# Fitting an antibody Fv to the helical face of an HPt domain

The target, an HPt domain-containing protein from Flavobacteriales, presents a mostly helical surface on which methionine, phenylalanine and leucine lie close to small hydroxyl-bearing residues and charged side chains. A binder has to cover the greasy parts without stranding polar groups that would otherwise be in water.

Target sequence: MEKLYSLDFVREMAGGNEEFVKQLLELFVQTVPESVDLINKHYANNDFDALGKEAHKLKSTISTVQIPSFIDKIKEMEEIGKTGTGLERLPVLMEEFNATIPKAVEQVKEEL

Starting Fv: VH: QVQLQHSGGGLEQPGGSLRISCAASGFTVSTSFTSWVRQAPGKGLQWVSTIFLSSGYTHYADSVRGRFTVSRDTSKNMVYLQMNSLRVEDTALYYCVKWVFFDGFWGQGTLVTVSS VL: DIQMTQSPATLSVSPGETVTLSCRASQSVGDNLAWYRHKAGQAPMILVSGADYRASGAPARFSGSGYGTEFTLTITSLQSEDFAVYYCLQEFWENLTFGQGTKVEVK

Predicted complex (target, then binder):
């Protein structure tokens, strides 16, 4: 199974406190599905400004647990929503988003 | 709108105890954690403690570990800081900060003064 | 634990000037760095989150940059309300770590 996430950054930041790493992973697992639902709802409603704002919130989370295949893509989604330019990229980005992020959440759950 | 209401605070003698609290309202995201941060007169901001609201996990700065206890009442959206064995250096303006992952919402603070 | 070191400690400037404040982390924090403005008698106000994202409600004259261990906050065309203390904060949790502050004062 291809591992979509990396805990190296979180563990270095926690200074060996694995209990705190677990708390952050639990927070990730609890909050990311909500963001996925919101992003999909905003996309379905063509509310690209709201999509970009939600992508911004998710960006820090993805940069922390580090999902390398999507870090640049979440930044692109945020920028498209902020500027209204590049909308033609959103269908591909949304397909990759829905294929990657929920799967990463399931993989993180296995660490718990 | 997010609102954080402080209560408690006041004057205590060294060795005394005090409990301060923070009530939160207006949050639409269910998952968060809360930190206590203090600022002594003429000093910078210093982290005191954190509690993860769902699990109850807590962590403390070394300077308060064993003397302070952070707790929560999730049904009331309340977080408490029980401060025992108070020292003069605990004198500070105490802020609660509610975190939605990395977004921090700060209360106005409550003053705790410890003097003999 | 991560230590955050701000420089300069104090900056004496006139209104309308552009200033740059620095923050250094003892180990990489990625982009998990926030900047706050703290005026006496008020709650700290977030200016920048995620190293370079201007917070909602923060004036456009504030911009942040950096990644890893080195971060800056730039204030263009400094206003009267900007004479305050500025803190960087690594936002990673278990012991939220603030820099010691940079005081920006009137020259």
């Amino acid at each position: 199974m291809e591992k979509l996430y990396s805990l190296d950054f979180v563990r270095e930041m926690a200074g060996g406190n694995e209990e705190f790493v677990k708390q952050l992973l639990e927070l990730f697992v609890q909050t990311v599905p909500e963001s996925v639902d919101l992003i999909n709802k905003h996309y379905a409603n063509n509310d690209f400004d709201a999509l970009g704002k939600e992508a911004h919130k998710l960006k820090s989370t993805i940069s922390t647990v580090q999902i390398p295949s999507f870090i640049d893509k979440i930044k692109e989604m945020e920028e498209i929503g902020k500027t209204g330019t590049g909308l033609e990229r959103l269908p591909v980005l949304m397909e990759e988003f829905n294929a990657t992020i929920p799967k990463a959440v399931e993989q993180v759950k296995e660490e718990l | 709108q997010v609102q954080l209401q402080h209560s408690g605070g006041g004057l205590e003698q060294p060795g005394g105890s005090l409990r301060i609290s923070c009530a939160a309202s207006g949050f639409t995201v269910s998952t968060s954690f809360t930190s206590w941060v203090r600022q002594a007169p003429g000093k910078g901001l210093q982290w005191v403690s954190t509690i993860f609201l769902s699990s109850g996990y807590t962590h403390y700065a070394d300077s308060v570990r064993g003397r302070f206890t952070v707790s929560r009442d999730t049904s009331k959206n309340m977080v408490y800081l029980q401060m025992n064995s108070l020292r003069v250096e605990d004198t500070a303006l105490y802020y609660c900060v509610k975190w939605v992952f990395f977004d921090g919402f700060w209360g106005q603070g409550t003053l705790v003064t410890v003097s003999s | 634990d991560i230590q955050m070191t701000q420089s300069p400690a104090t900056l004496s400037v006139s209104p309308g000037e552009t200033v740059t404040l620095s923050c250094r982390a003892s180990q990489s924090v990625g982009d998990n760095l926030a900047w706050y403005r703290h005026k006496a008698g008020q709650a700290p106000m977030i200016l920048v989150s995620g190293a370079d994202y201007r917070a909602s409600g923060a004036p456009a004259r504030f911009s942040g940059s950096g990644y890893g261990t080195e971060f800056t906050l730039t204030i263009t065309s400094l206003q009267s309300e900007d004479f305050a203390v500025y803190y960087c904060l690594q936002e990673f949790w278990e012991n939220l770590t603030f820099g010691q502050g940079t005081k920006v004062e009137v020259k």

All structures and binding changes here are computational predictions rather than experimental observations. Numbering runs sequentially along each chain. Binder residues carry the prefix VH or VL, and residues without one belong to the target. Each candidate is built on and compared with the baseline, the best design so far.

## Candidate 1

VL Gly30Asn changes a CDR-L1 residue that grazes Phe9, and VL Tyr53Trp enlarges a CDR-L2 ring resting on His56. The variant shows reduced predicted binding to the target. It has no reliable pose, so the cause is unclear, and neither substitution is kept.

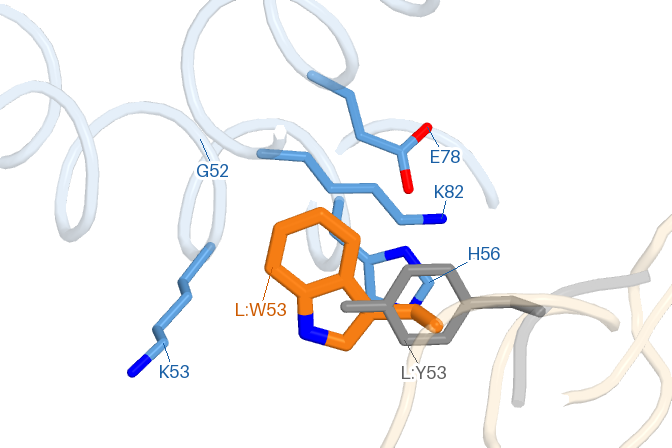
VL Tyr53Trp near His56, Glu78 and Lys82, with the old side chain gray, the new one orange and target residues blue. The close-ups each come from a single predicted structure, whose polar contacts are dashed; the text counts only contacts that most of the models share.

## Candidate 2

VH Tyr57Ile replaces a CDR-H2 ring lying against Glu19, Phe20 and Gln23. In CDR-L1, VL Ser28Trp enlarges a residue at the fringe of Phe9 and Met13, and VL Asn32Val removes a hydrogen-bond partner of Thr64. Together they are predicted to disfavor binding. The complex is too uncertain to inspect, but losing the broad tyrosine surface could contribute.

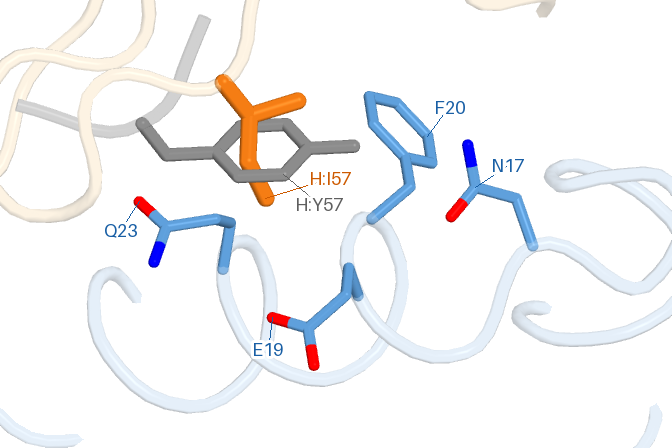
VH Tyr57Ile beside Glu19, Phe20 and Gln23.

## Candidate 3

VL Tyr53Phe removes the hydroxyl from the ring on His56, while VL Phe92Val shrinks a CDR-L3 residue touching Met13 and Thr64. Binding-wise, the variant is predicted to be impaired. No dependable arrangement emerges. Valine may cover too little of Met13, though the missing hydroxyl could matter as well.

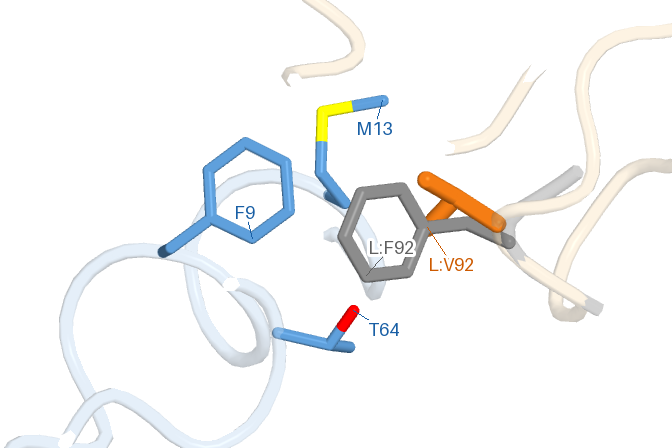
VL Phe92Val near Phe9, Met13 and Thr64.

## Candidate 4

VH Ser54His alters a residue just reaching Gln30, and VL Asn32Gln lengthens the amide bonded to Thr64. VL Trp93His replaces the CDR-L3 indole on Met13, Phe20 and Leu24. The variant shows weaker modelled binding. Its placement is unresolved, but a smaller, more polar imidazole is plausibly a poor match for those nonpolar side chains.

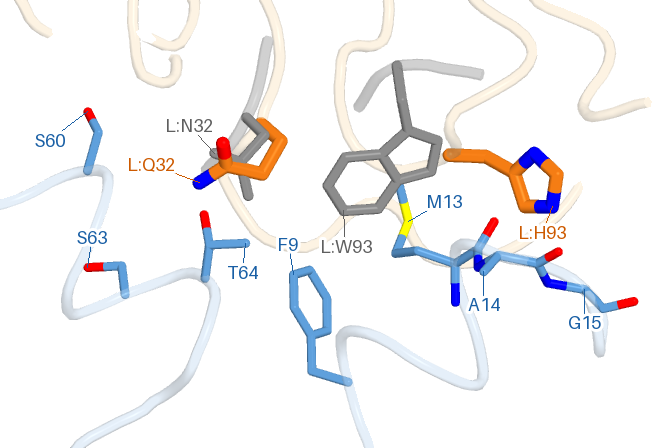
VL Trp93His and VL Asn32Gln laid onto the baseline pose, near Met13, Ser60 and Thr64.

## Candidate 5

VH Phe52Ile and VH Tyr57Ile replace CDR-H2 rings that both contact Phe20 and Gln23, with the tyrosine also reaching Glu19. The pair is expected to disfavor binding. Without a credible pose, one can only suggest that branched aliphatic groups cover this helix less well than flat rings.

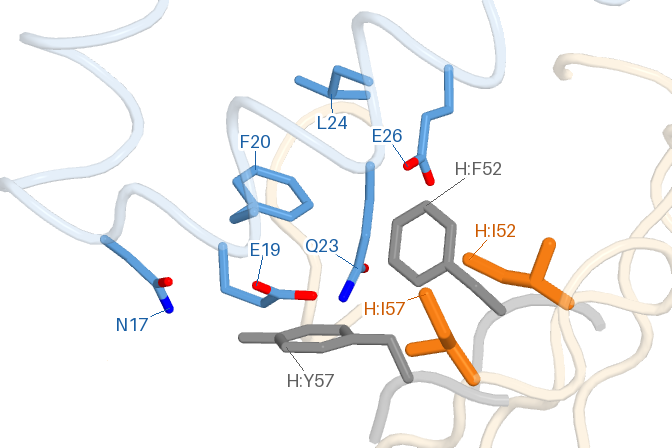
VH Tyr57Ile and VH Phe52Ile around Glu19, Phe20, Gln23 and Leu24.

## Candidate 6

VH Phe33Gln changes the CDR-H1 ring on Leu27, and VH Tyr57Ser cuts back the ring on Glu19, Phe20 and Gln23. Predicted binding is impaired. The Fv finds no convincing position, perhaps because both substitutions give up packing surface. The starting design remains the baseline.

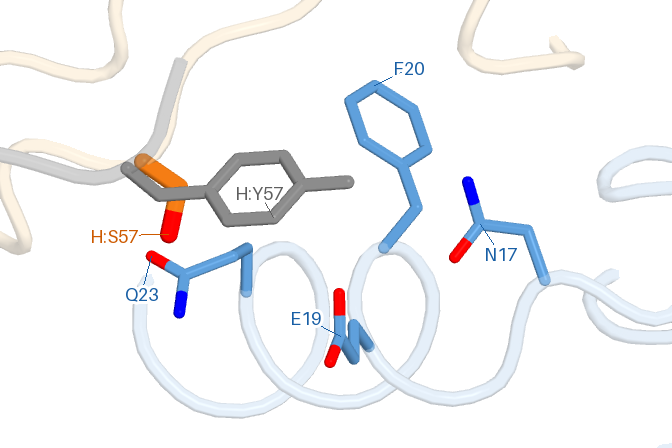
VH Tyr57Ser laid onto the baseline pose, beside Glu19, Phe20 and Gln23.

## Candidate 7

VH Ser32Tyr enlarges a CDR-H1 residue with no stable target contact. VL Val29Ile extends a side chain on Met13, and VL Asn32Leu replaces the amide bonded to Thr64. The variant shows improved predicted binding and becomes the baseline.

VH Tyr32 now lies on Leu27 and Thr31, VL Ile29 stays on Met13, and VL Leu32 meets Phe9. VH Phe101 also gains Thr31, while VH Thr31 leaves Gln30 and VH Phe33 leaves Leu27. The added nonpolar coverage seems to outweigh the lost hydrogen bond, although no single substitution can be credited.

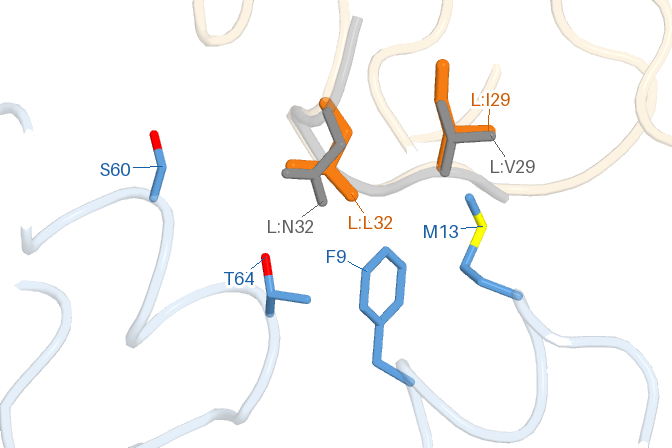
VL Asn32Leu and VL Val29Ile near Phe9, Met13 and Thr64.

## Candidate 8

VH Phe52Leu replaces the ring on Phe20 and Gln23, and VL Tyr53Leu replaces one now touching His56 and Glu78. These substitutions are computed to disfavor binding.

VH Leu52 trades Phe20 for Leu27, and VL Leu53 trades Glu78 for Lys59. VH Tyr32 loses Leu27 and Thr31, and VH Phe101 loses Thr31. New contacts elsewhere, including VH Phe33 on Leu27 and VL Leu32 on Met13, apparently fail to compensate, suggesting that one or both rings help seat the Fv.

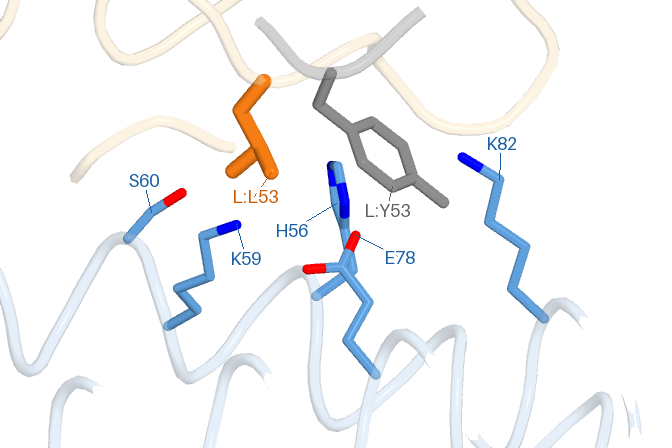
VL Tyr53Leu among His56, Lys59 and Glu78.

## Candidate 9

VH Tyr32Leu changes the residue on Leu27 and Thr31, while VL Asp31Ser removes a CDR-L1 charge at the edge of Ser63. Binding-wise, the variant is modelled as impaired. Both new residues keep the same neighbors, so the contacts do not explain the decline.

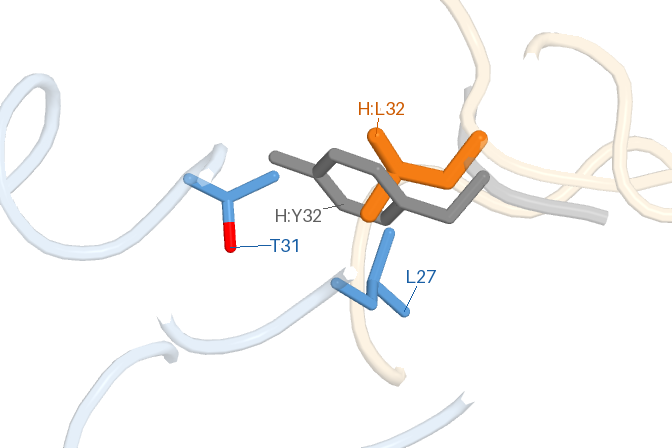
VH Tyr32Leu against Leu27 and Thr31.

## Candidate 10

VH Ser55Asp puts a charge on the CDR-H2 residue hydrogen-bonded to Gln23, and VL Tyr53Val shortens the residue on His56 and Glu78. The variant shows greatly reduced predicted binding. No trustworthy complex results. Aspartate cannot donate a hydrogen bond as serine can, and valine lacks tyrosine's reach, so either could be responsible.

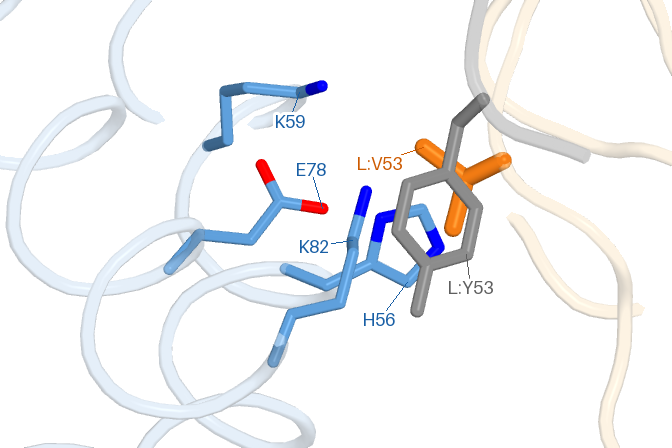
VL Tyr53Val near His56, Glu78 and Lys82.

## Candidate 11

VL Leu32Trp enlarges the residue on Phe9, and VL Ser49Asn alters a framework position brushing His56. VL Glu94Thr shortens a CDR-L3 residue that hydrogen-bonds to Asn17 and rests against it and Phe20. The combination is predicted to strongly disfavor binding. The pose is indeterminate, leaving crowding by the indole as one untested explanation.

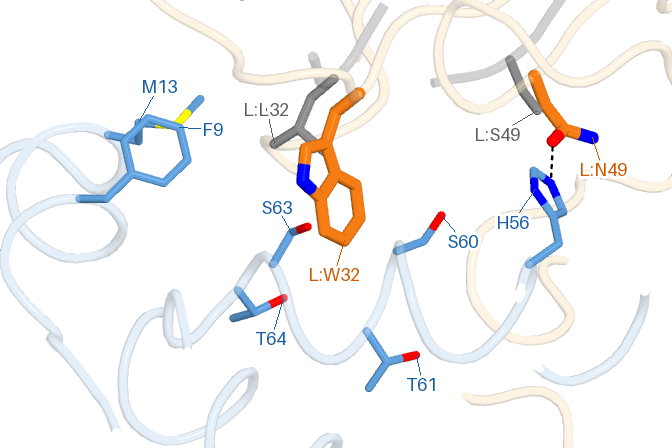
VL Leu32Trp and VL Ser49Asn near Phe9, His56 and Thr64.

## Candidate 12

VH Thr31Val changes a residue now without a steady partner, and VH Phe101Asn replaces the CDR-H3 ring on Thr31, Lys57 and Thr61. Binding-wise, the variant is predicted to be essentially unchanged, and the baseline stands. VH Val31 remains unengaged, while VH Asn101 hydrogen-bonds to the backbone of Lys57. Either that bond offsets the lost packing or the ring contributes little.

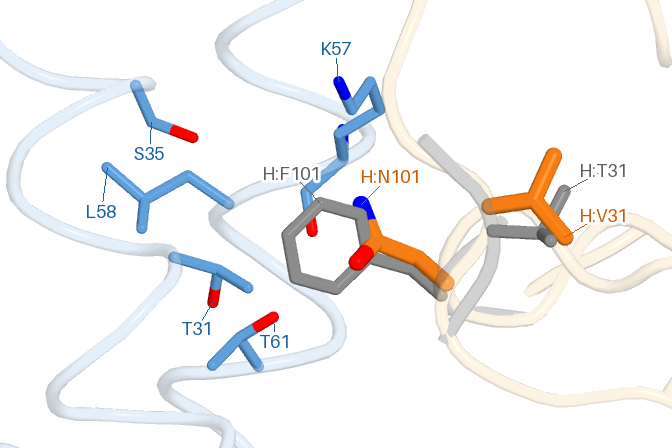
VH Phe101Asn and VH Thr31Val near Thr31, Lys57 and Thr61.

## Candidate 13

VH Phe102His alters the CDR-H3 ring on Ser60, and VL Phe92Ile replaces one now contacting Met13, Ala14, Phe20 and Leu24. The variant shows about the same computed binding and is not adopted.

VH His102 keeps Ser60, a reasonable neighbor for a polar ring. VL Ile92 only skims Phe20, Leu24 and Thr64, and VL Ile29 loses Met13. The contacts do not reveal why this thinner packing is tolerated.

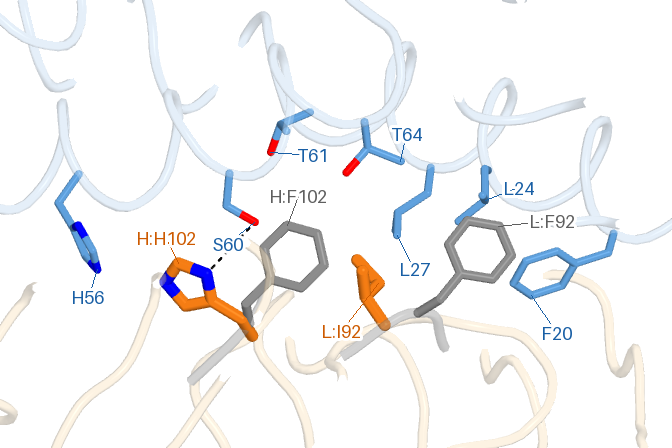
VL Phe92Ile and VH Phe102His near Phe20, Leu24, Ser60 and Thr64.

## Candidate 14

VL Asp31Leu makes the residue bordering Ser63 nonpolar, and VL Trp93Tyr narrows the ring now lying on Phe20, Leu24 and Leu27. The pair is expected to disfavor binding heavily. No reliable binding mode appears. As with histidine earlier, a smaller ring may underfill this hydrophobic patch, but the lost aspartate is also a suspect.

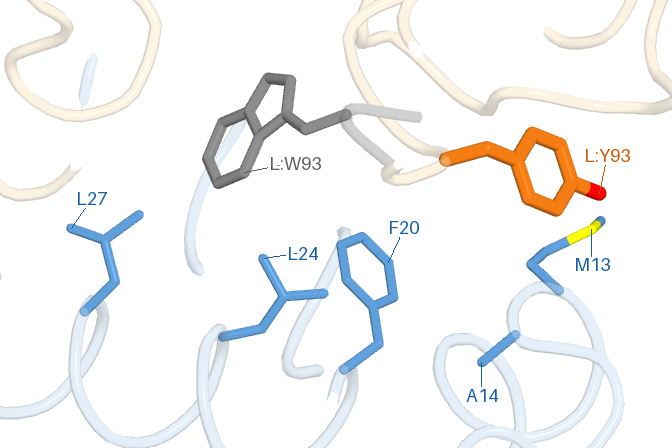
VL Trp93Tyr facing Phe20, Leu24 and Leu27.

## Candidate 15

VH Phe101Gln replaces the ring on Thr31, Lys57 and Thr61, while VL Asp52Trp puts bulk at a CDR-L2 position just touching Lys59. Predicted binding is severely impaired, and the complex cannot be placed with confidence. Asparagine was tolerated at VH 101, which tentatively points to the exchange of an acid for an indole beside a lysine, though glutamine's extra length is not excluded.

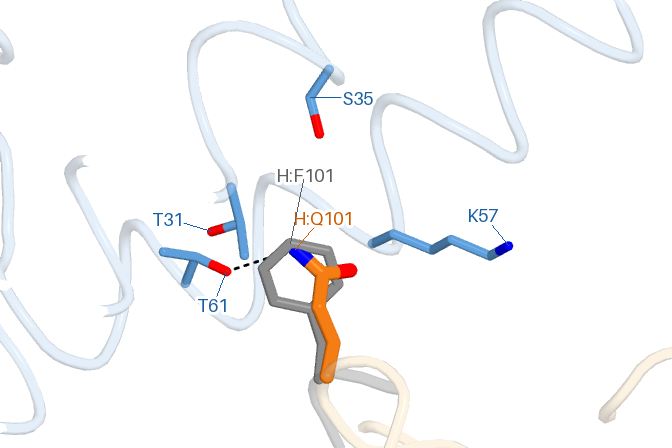
VH Phe101Gln near Thr31, Lys57 and Thr61.

## Candidate 16

VL Ala55Glu adds an acid at a CDR-L2 position with no lasting contact. VL Glu94Leu removes one that hydrogen-bonds to Asn17 and leans on it and Phe20. The variant shows improved modelled binding and becomes the baseline.

VL Glu55 hydrogen-bonds to His56, while VL Leu94 gives up the bond to Asn17 but still packs there and on Phe20. The likely benefit is a better chemical match, with a carboxylate at the histidine and a hydrocarbon at the phenylalanine. Their separate contributions are unknown.

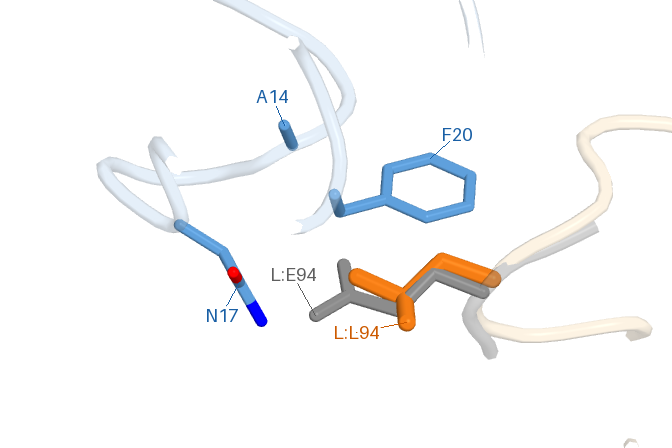
VL Glu94Leu beside Ala14, Asn17 and Phe20.

## Candidate 17

VH Phe101Gly removes the side chain on Thr31 and Lys57, and VL Gly30Asn adds one at the margin of Phe9. Together they are predicted to favor binding, and both enter the baseline.

VH Gly101 only brushes Lys57 and Ser60, while VL Asn30 packs on Phe9. VH Tyr32 gains a hydrogen bond to Thr61, and VL Trp93 reaches Ser60. Removing the ring may let these neighbors settle closer. VL Gly30Asn also appeared in candidate 1, so its effect may depend on context or have been masked there.

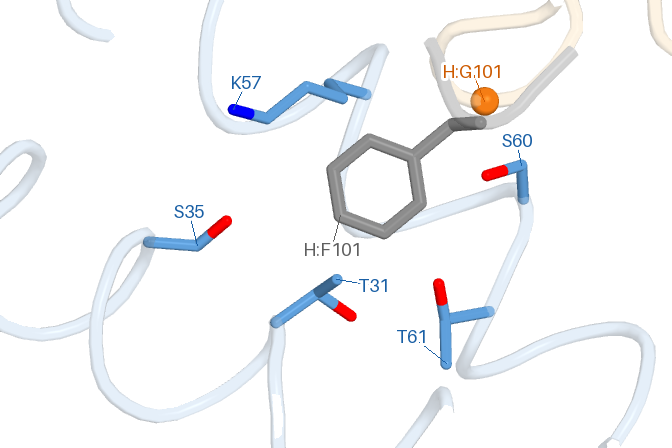
VH Phe101Gly near Lys57, Ser60 and Thr61.

## Candidate 18

VL Tyr53Trp enlarges the ring on His56, Glu78 and Lys82, and VL Glu91Ser changes a CDR-L3 residue with no persistent target contact. Binding-wise, the variant is predicted to be impaired, so it is set aside.

VL Trp53 keeps those neighbors and adds Lys53, while VL Ser91 stays unengaged. VL Asp31 gains a salt bridge to Lys59, but VL Asp52 approaches the like-charged Glu78. The hydrogen bonds from VH Tyr32 to Thr61 and from the VL Arg54 backbone to Lys82 disappear, as does VH Val100 packing on Lys57. The larger ring may shift the Fv, though the serine could also reshape CDR-L3.

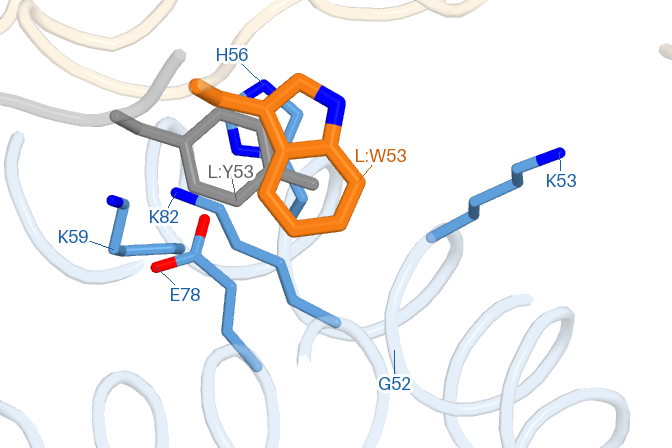
VL Tyr53Trp among Lys53, His56, Glu78 and Lys82.

## The resulting design

Candidate 17 is the best design, with a confidently modelled interface and far better predicted binding than the start. It carries VH Ser32Tyr and Phe101Gly, together with VL Val29Ile, Gly30Asn, Asn32Leu, Ala55Glu and Glu94Leu.

Final Fv: VH: QVQLQHSGGGLEQPGGSLRISCAASGFTVSTYFTSWVRQAPGKGLQWVSTIFLSSGYTHYADSVRGRFTVSRDTSKNMVYLQMNSLRVEDTALYYCVKWVGFDGFWGQGTLVTVSS VL: DIQMTQSPATLSVSPGETVTLSCRASQSINDLLAWYRHKAGQAPMILVSGADYRESGAPARFSGSGYGTEFTLTITSLQSEDFAVYYCLQEFWLNLTFGQGTKVEVK

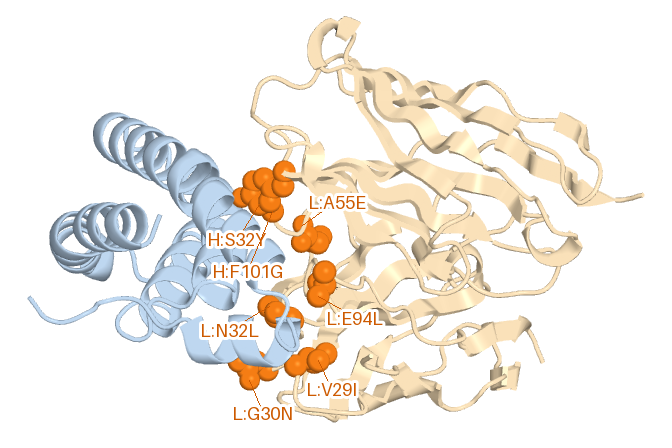
The final complex, with the target pale blue, the binder pale orange and side chains that differ from the start as orange spheres.

## What the predictions favor

Because substitutions were always tested in combination, these preferences are inferences. The predictions favor broad nonpolar coverage of Phe9, Met13, Phe20, Leu24 and Leu27. VL Ile29 and VL Leu32 serve the first pair, helped by VL Asn30 on Phe9. VL Phe92, VL Trp93 and VL Leu94 cover the patch around Phe20 and Leu24. VH Phe52 and VH Tyr57 supply rings along Phe20 and Gln23, while VH Tyr32 combines packing on Leu27 with a hydrogen bond to Thr61.

The polar surface appears to want specific partners: VH Ser55 for Gln23, VL Glu55 and VL Ser49 for His56, and VL Asp31 and VL Asp52 for salt bridges to Lys75. Tyrosine suits VL 53, spanning His56, Glu78 and Lys82, and every candidate replacing it fares worse. VH 101 needs no ring, and glycine is part of the best combination.

The predictions argue against shrinking VL Trp93 or the CDR-H2 rings, removing the acids near the target's lysines, and introducing tryptophan at VL 32, 52 or 53. Extra bulk looks useful only where it covers open surface without displacing the contacts around it.